A phenylalanine lies on a strand of the putative mRNA interferase YoeB, flanked by aliphatic side chains and two glutamates. This patch was the site addressed by a 113-residue nanobody. All structures and outcomes reported here came from a structural model and remain predictions, untested by experiment.

Target sequence: MSLYNLKFTKKSFKDFQKLKSEKLDNKARKLWTELKNNPRPISSEKLVGNLKGCYSLRINIKHRLIYEIFEDEKIVLIISLSGHYE

Starting nanobody sequence: DVQLQASGGGSVQAGGSLRLSCVASQNLSKFKEVGWYRQVPGSQRERVALIYEDVIIYAGSVEGRFTISRDNAKNSIYLQMNNLKPEDSAVYYCRAKGANDYWGQGTQVTVSS

Co-folded model of the target and the binder:
């Protein structure tokens, strides 16, 4: 029953503007809305390397939603919405 | 590679304040995530506060009382701790995260009733 609060980095906000121009904004919104209810959907992928501890959801063949979960604080931090990590 | 030196701990009465400092040996601006964690013996290390780029996140137990900041020009991370409680007693560790995780050596904070 727990809803998570979303927080967005400046990068993710800028990425969202790019997605809007590519008509992908509805897909992105659908994905992060799901994260509010379930931050670990089956389709999410746990990342390694520089992004160890982060998760990824595919937006399309080109873009991914990168995020981190802060369980105790009930926060999902949206880090990036564009391509592989830039 | 990167060395983090934590300082500023000590003993203080409940209601008091302390300011922790963490100095990095190299350019701190390369790290998008920096933070402070704390640990009491026998327990898991817990997150206290972090900065990820322009986003700041606090543990609920310290929100409103603690303030994290970073000064990239001085390669430093700070934790201002106000209205301290006995429950805040712990070893405090600073962290800088990128491709690798770097941790400071810890600084003890002890809060008396």

Residues were numbered sequentially along each chain, not by an antibody scheme. In the starting complex, the phenylalanine, target Phe70, met binder Arg47 from the framework and Leu50 and Ile57 from CDR2. Arg47 also formed a salt bridge with target Glu73, binder Val55 rested on target Lys7, Thr9 and Leu77, and binder Glu33 sat near the like-charged target Glu68. Each mutant was made from, and compared with, the baseline, meaning the best design up to that point.

The first mutant was Tyr52Gly, at a CDR2 position whose ring packed against target Thr9, Leu77 and Ile79. The mutation was predicted to be strongly affinity-reducing and was not kept. No reliable bound arrangement was obtained. Glycine leaves no side chain to cover this largely nonpolar surface and makes the backbone more flexible, and either effect may have contributed.

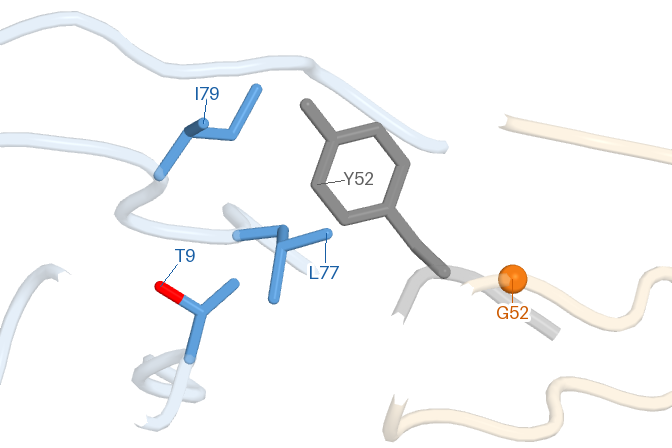
Tyr52Gly beside target Thr9, Leu77 and Ile79, with the old side chain in gray, the new one in orange and target residues in blue. Here and below, any dashes link polar atoms that lie close in one sampled model; the text follows the consensus of the predictions, so the two can differ.

Asp54Asn/Gly98Leu altered CDR2 and CDR3 together. Binder Asp54 lay against target Lys10 and hydrogen-bonded to its backbone, whereas Gly98 had no lasting contact. In simulations of the complex, the mutant bound about as favorably as the baseline, which stayed in place. Asn54 kept the Lys10 contacts, added a hydrogen bond to the backbone of target Phe8 and packed on Thr9, while Leu98 remained unengaged. Binder Glu53 gained hydrogen bonds to the target backbone at Lys10 and Lys11, but Val55 lost touch with Thr9. The extra hydrogen bonds brought no net benefit, perhaps because they only replaced bonds to water.

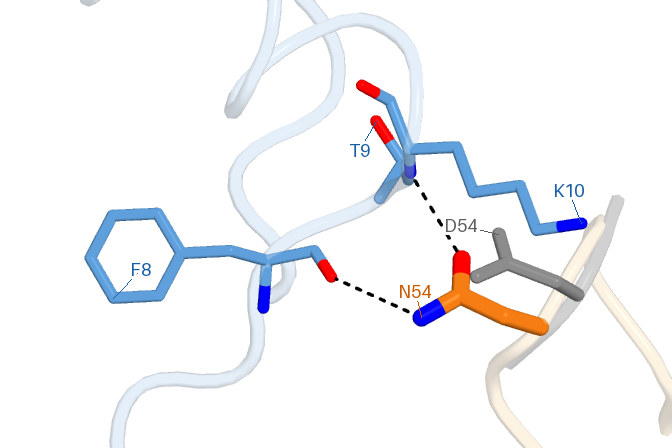
Asp54Asn with target Phe8, Thr9 and Lys10.

Gly98Leu was then examined alone, again replacing a glycine with no steady partner. The mutant seemed, by prediction, to bind about as strongly as the baseline and was set aside. The leucine only grazed target Asn50, so its added hydrophobic surface probably went unburied.

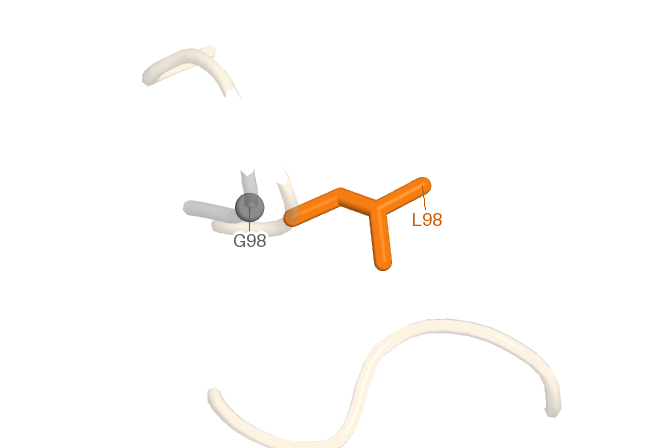
Gly98Leu, with no target residue near enough to be drawn.

Ala99Pro changed the next CDR3 residue, which brushed target Asn50. With this mutation engineered in, the target was expected to find the nanobody an essentially unchanged partner, and Ala99 was retained. Proline made no persistent contact, suggesting that little depended on the marginal one it replaced.

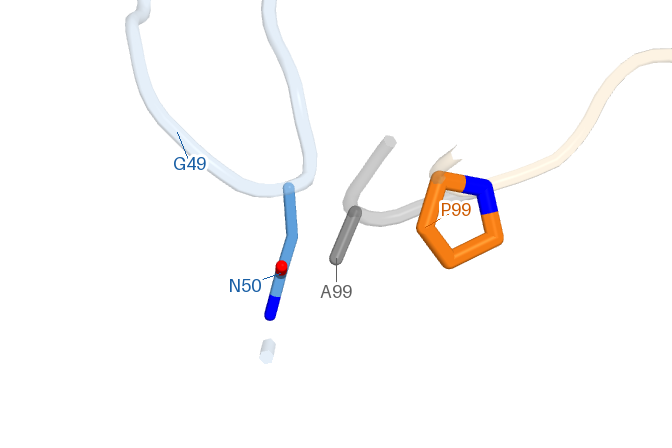
Ala99Pro near target Gly49 and Asn50.

Glu53Ala shortened a CDR2 side chain that made only glancing contact with target Thr9. Relative to the baseline, the mutation made the nanobody a better predicted binder, and it was carried forward. Ala53 had no steady contact, so no new interaction explained the gain. One possibility is that the glutamate had been partly shielded from water without a compensating charged partner.

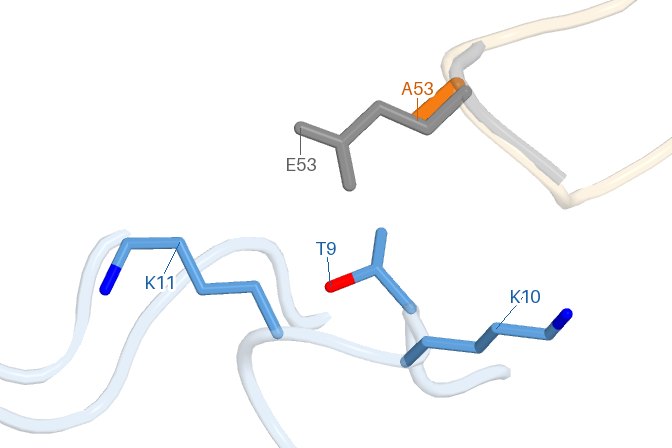
Glu53Ala alongside target Thr9, Lys10 and Lys11.

Tyr52Pro/Tyr58Pro replaced two CDR2 tyrosines. In the new baseline, Tyr52 packed on target Leu77 and Ile79, and Tyr58 just reached target Glu73. With both prolines swapped in, the nanobody ended up a far weaker binder in the model, and the pair was dropped. The complex could not be placed with confidence. Proline restricts the backbone and removes an amide hydrogen-bond donor, which could have distorted CDR2, but this mutant did not show which position was responsible.

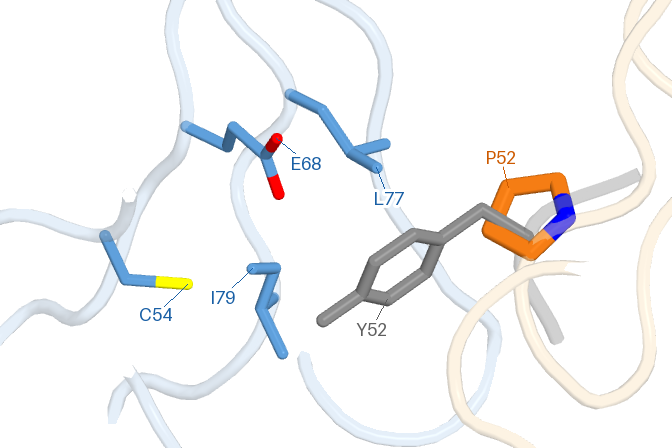
Tyr52Pro, laid onto the earlier design's pose, with target Cys54, Glu68, Leu77 and Ile79.

Tyr52Phe/Tyr58Phe removed only the hydroxyl groups from the same two residues, one lying on target Leu77 and Ile79 and the other at the edge of Glu73. The pair was computed to be affinity-enhancing and became the baseline. Both phenylalanines reproduced the tyrosine contacts, which therefore did not account for the improvement. Shedding a hydroxyl that lacks a partner can make a ring cheaper to bury, although neither position could be credited separately.

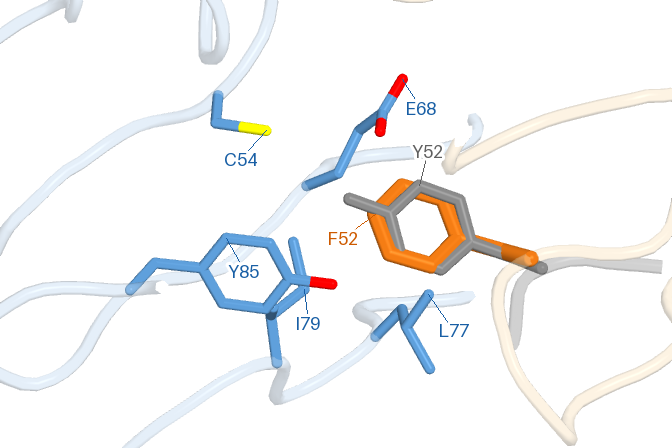
Tyr52Phe among target Cys54, Glu68, Leu77, Ile79 and Tyr85.

In Ile57Thr/Phe58Pro, the replaced isoleucine had packed against target Phe70, Glu73 and Ile75, while the phenylalanine had only skimmed Glu73. In simulations, this mutant bound much less favorably than the baseline and was discarded. No dependable pose emerged. Threonine offers less nonpolar surface to target Phe70 and Ile75, and proline may have disrupted the binder's backbone. This was the second mutant with Pro58 to lose its pose, which cast suspicion on that residue without isolating it.

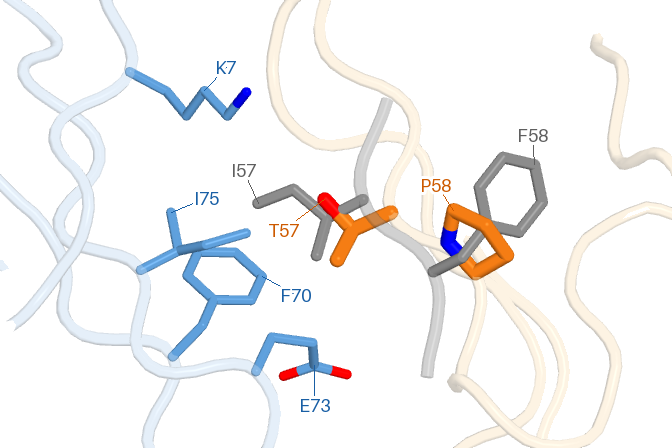
Ile57Thr/Phe58Pro with target Lys7, Phe70, Glu73 and Ile75.

Phe52Tyr/Lys97Arg restored the hydroxyl to the ring on target Leu77 and Ile79 and exchanged a CDR3 lysine that lightly touched target Lys52 and Glu68. The mutant appeared in the model to bind more strongly than the baseline, and both mutations were adopted. Arg97 formed a salt bridge with target Glu68. Tyr52 hydrogen-bonded to the same glutamate and now packed on Glu68 and Phe70 as well as Leu77 and Ile79. Binder Lys32, in CDR1, gained a hydrogen bond to the backbone of target Lys52, and binder Glu33 no longer sat close to Glu68. Surrounding the target carboxylate with donors and positive charge probably drove the gain, though the share of each mutation was unresolved.

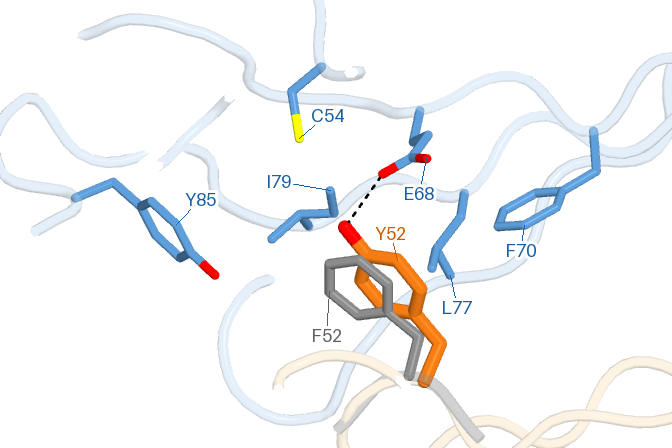
Phe52Tyr with target Glu68, Phe70, Leu77 and Ile79, together with Cys54 and Tyr85.

Tyr52Asn/Asp54Pro replaced that tyrosine, with its hydrogen bond to target Glu68 and its broad packing, and the aspartate that lay on target Thr9 and Lys10 and bonded to the Lys10 backbone. The target was predicted to find this mutant neither a tighter nor a looser partner, so the baseline stood. The pose shifted, however. Asn52 packed on target Thr9, Pro54 on Thr9 and Lys10, and binder Lys32 on Lys11, while binder Ala53 made a backbone-to-backbone hydrogen bond with Lys10. Lys32 lost its bond to target Lys52 and the salt bridge it had formed with Glu68. Binder Arg47 lost its bridge to Glu73, and Glu33 again approached Glu68. The new contacts around target Thr9 to Lys11 apparently offset these losses.

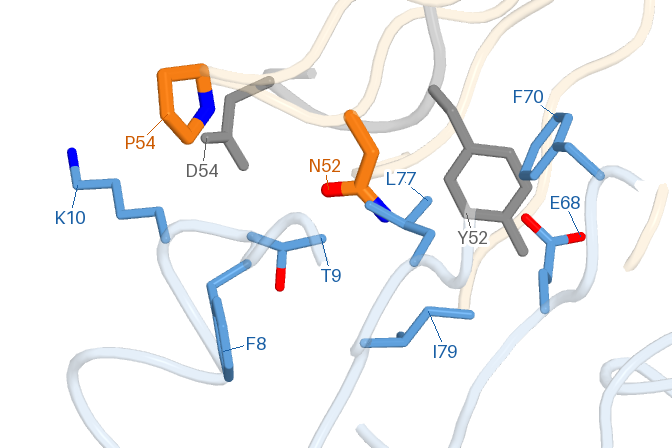
Tyr52Asn/Asp54Pro with target Phe8, Thr9, Lys10, Glu68, Phe70, Leu77 and Ile79.

Lys32Glu/Asp54Leu reversed the charge of the lysine that engaged target Glu68 and the Lys52 backbone, and placed a hydrophobic residue where aspartate met target Thr9 and Lys10. Relative to the baseline, the pair made the nanobody a much poorer predicted binder and was rejected. The model found no convincing complex. Repulsion between binder Glu32 and target Glu68 was a plausible cause, but a contribution from the bulky Leu54 could not be excluded.

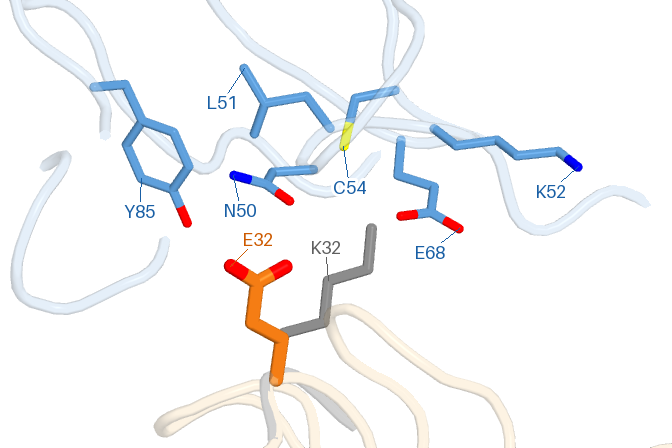
Lys32Glu, laid onto the earlier design's pose, near target Asn50, Leu51, Lys52, Cys54, Glu68 and Tyr85.

Lys32Asn/Ala53Leu made the same lysine short and neutral and enlarged an alanine that just brushed target Thr9. With these swapped in, the nanobody came out a far weaker binder by prediction, and neither was kept. Asn32 made no steady contact, forfeiting both the salt bridge and the backbone hydrogen bond. Leu53 packed on target Ile79, and the backbone of binder Ile56 gained a hydrogen bond to target Lys7. These additions seemingly failed to make up for the lysine, although Leu53 may itself have been unfavorable.

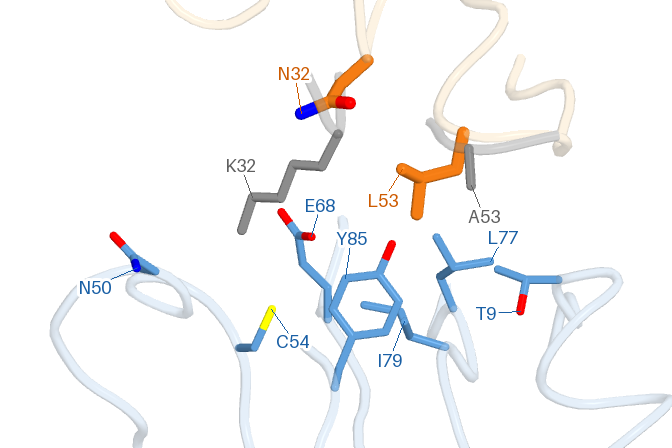
Lys32Asn/Ala53Leu with target Thr9, Asn50, Cys54, Glu68, Leu77, Ile79 and Tyr85.

Lys32Arg/Arg97Lys interchanged the two basic residues that formed salt bridges with target Glu68, preserving the net charge. The exchange was predicted to be affinity-reducing, and the baseline was retained. Arg32 kept the bridge and hydrogen-bonded to the target backbone at both Asn50 and Lys52, but Lys97 barely reached target Lys52 and Glu68. Binder Tyr52 lost its packing on Glu68 and Phe70, and Glu33 returned to the vicinity of Glu68. This partly undid the arrangement that had arrived with Arg97, suggesting that arginine's longer reach and broad guanidinium group mattered at that position.

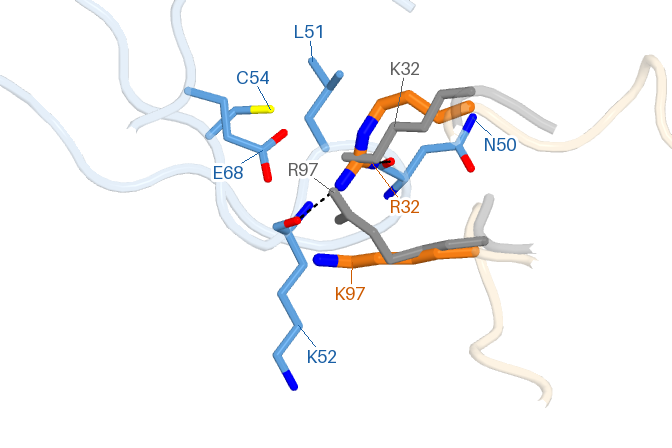
Lys32Arg/Arg97Lys with target Asn50, Leu51, Lys52, Cys54 and Glu68.

Leu50Val trimmed a CDR2 residue that packed on target Phe70. According to the model, the mutant seemed to bind more strongly than the baseline, which it replaced. Val50 made only slight contact with Phe70, while binder Ala99 now packed on target Asn50. The smaller side chain may have let the nanobody settle more closely, and β-branched residues generally suit strands, but the contacts established neither explanation.

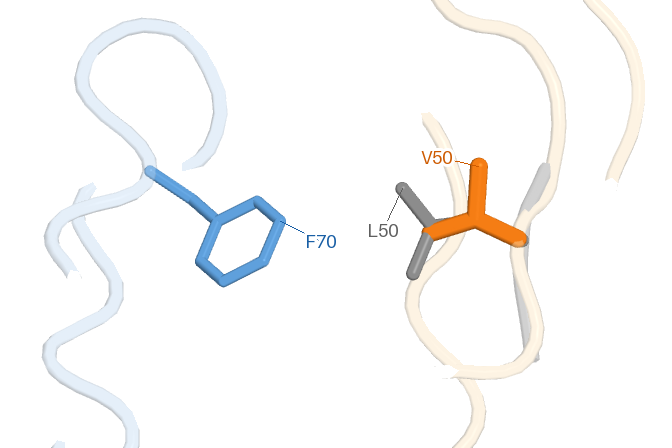
Leu50Val next to target Phe70.

Ala99Leu enlarged the CDR3 residue that now rested on target Asn50. With the leucine introduced, the target was expected to find the nanobody an equivalent partner, and the mutation was not adopted. Leu99 packed on Asn50 just as alanine had. This polar loop residue presumably offered little extra nonpolar surface to bury.

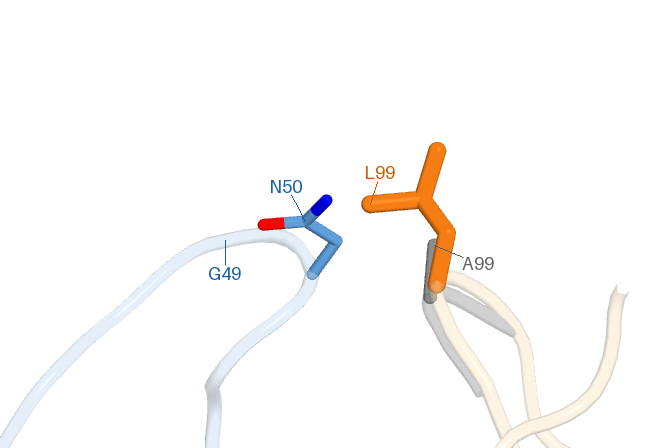
Ala99Leu beside target Gly49 and Asn50.

Tyr52Pro, now as a single mutation, removed the ring that hydrogen-bonded to target Glu68 and packed on Glu68, Phe70, Leu77 and Ile79. It left the nanobody about as good a predicted binder as the baseline, and tyrosine was retained. Pro52 still packed on target Phe70 and Leu77, but binder Lys32 lost its salt bridge and Ala99 its contact with target Asn50. The contacts did not explain why these losses cost so little. The tolerance pointed to Pro58 as the liability in the earlier double-proline mutant, although the baseline had changed in between.

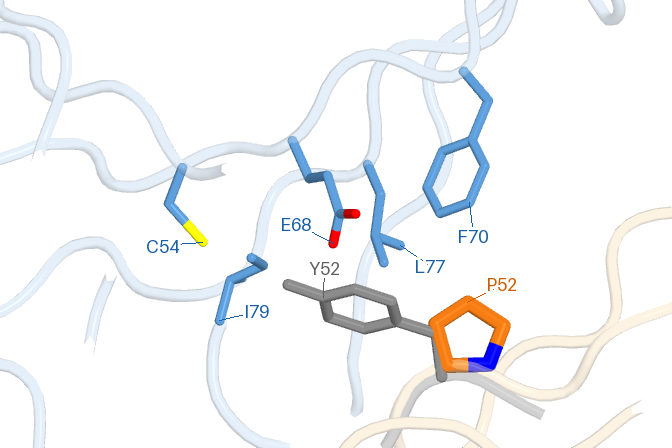
Tyr52Pro with target Cys54, Glu68, Phe70, Leu77 and Ile79.

The best design overall was the one obtained with Leu50Val, which differed from the start by Leu50Val/Glu53Ala/Tyr58Phe/Lys97Arg. It was predicted to bind far better than the starting nanobody, and its interface was modelled with confidence.

Final nanobody sequence: DVQLQASGGGSVQAGGSLRLSCVASQNLSKFKEVGWYRQVPGSQRERVAVIYADVIIFAGSVEGRFTISRDNAKNSIYLQMNNLKPEDSAVYYCRARGANDYWGQGTQVTVSS

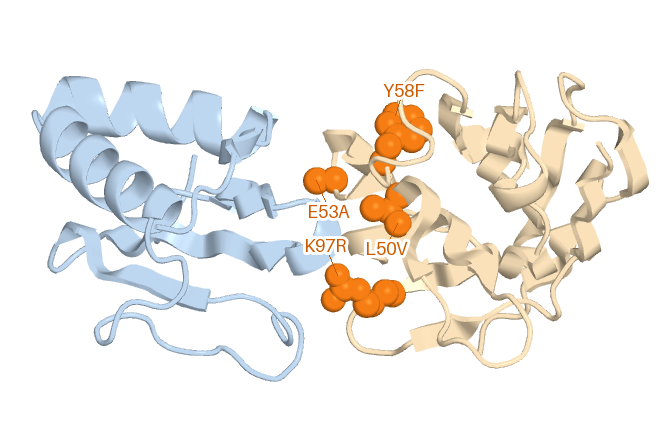
The whole final complex, with the target in pale blue, the binder in pale orange and the side chains that differ from the start as orange spheres.

Taken together, the predictions favored a binder that covered the target's nonpolar strand residues and paired its two glutamates with positive charges. Binder Tyr52, Val55 and Ile57 covered the surface formed by target Phe70, Ile75, Leu77 and Ile79, and Arg47 packed on Phe70 while bridging to Glu73. Target Glu68 was best served by binder Lys32 and Arg97, joined by the Tyr52 hydroxyl. Position 52 did not strictly require an aromatic ring, since proline was tolerated in the final background and asparagine alongside Pro54 in a shifted pose. Position 54, against target Thr9 and Lys10, accepted aspartate and, in double mutants, asparagine or proline. The model preferred valine to leucine at binder position 50 and alanine to glutamate at 53, whereas extra bulk at 98 or 99 brought nothing. The predictions argued against glycine at 52 and, on the less direct evidence of double mutants, against proline at 58, threonine at 57, leucine at 53 or 54, lysine at 97 and any loss of positive charge at 32.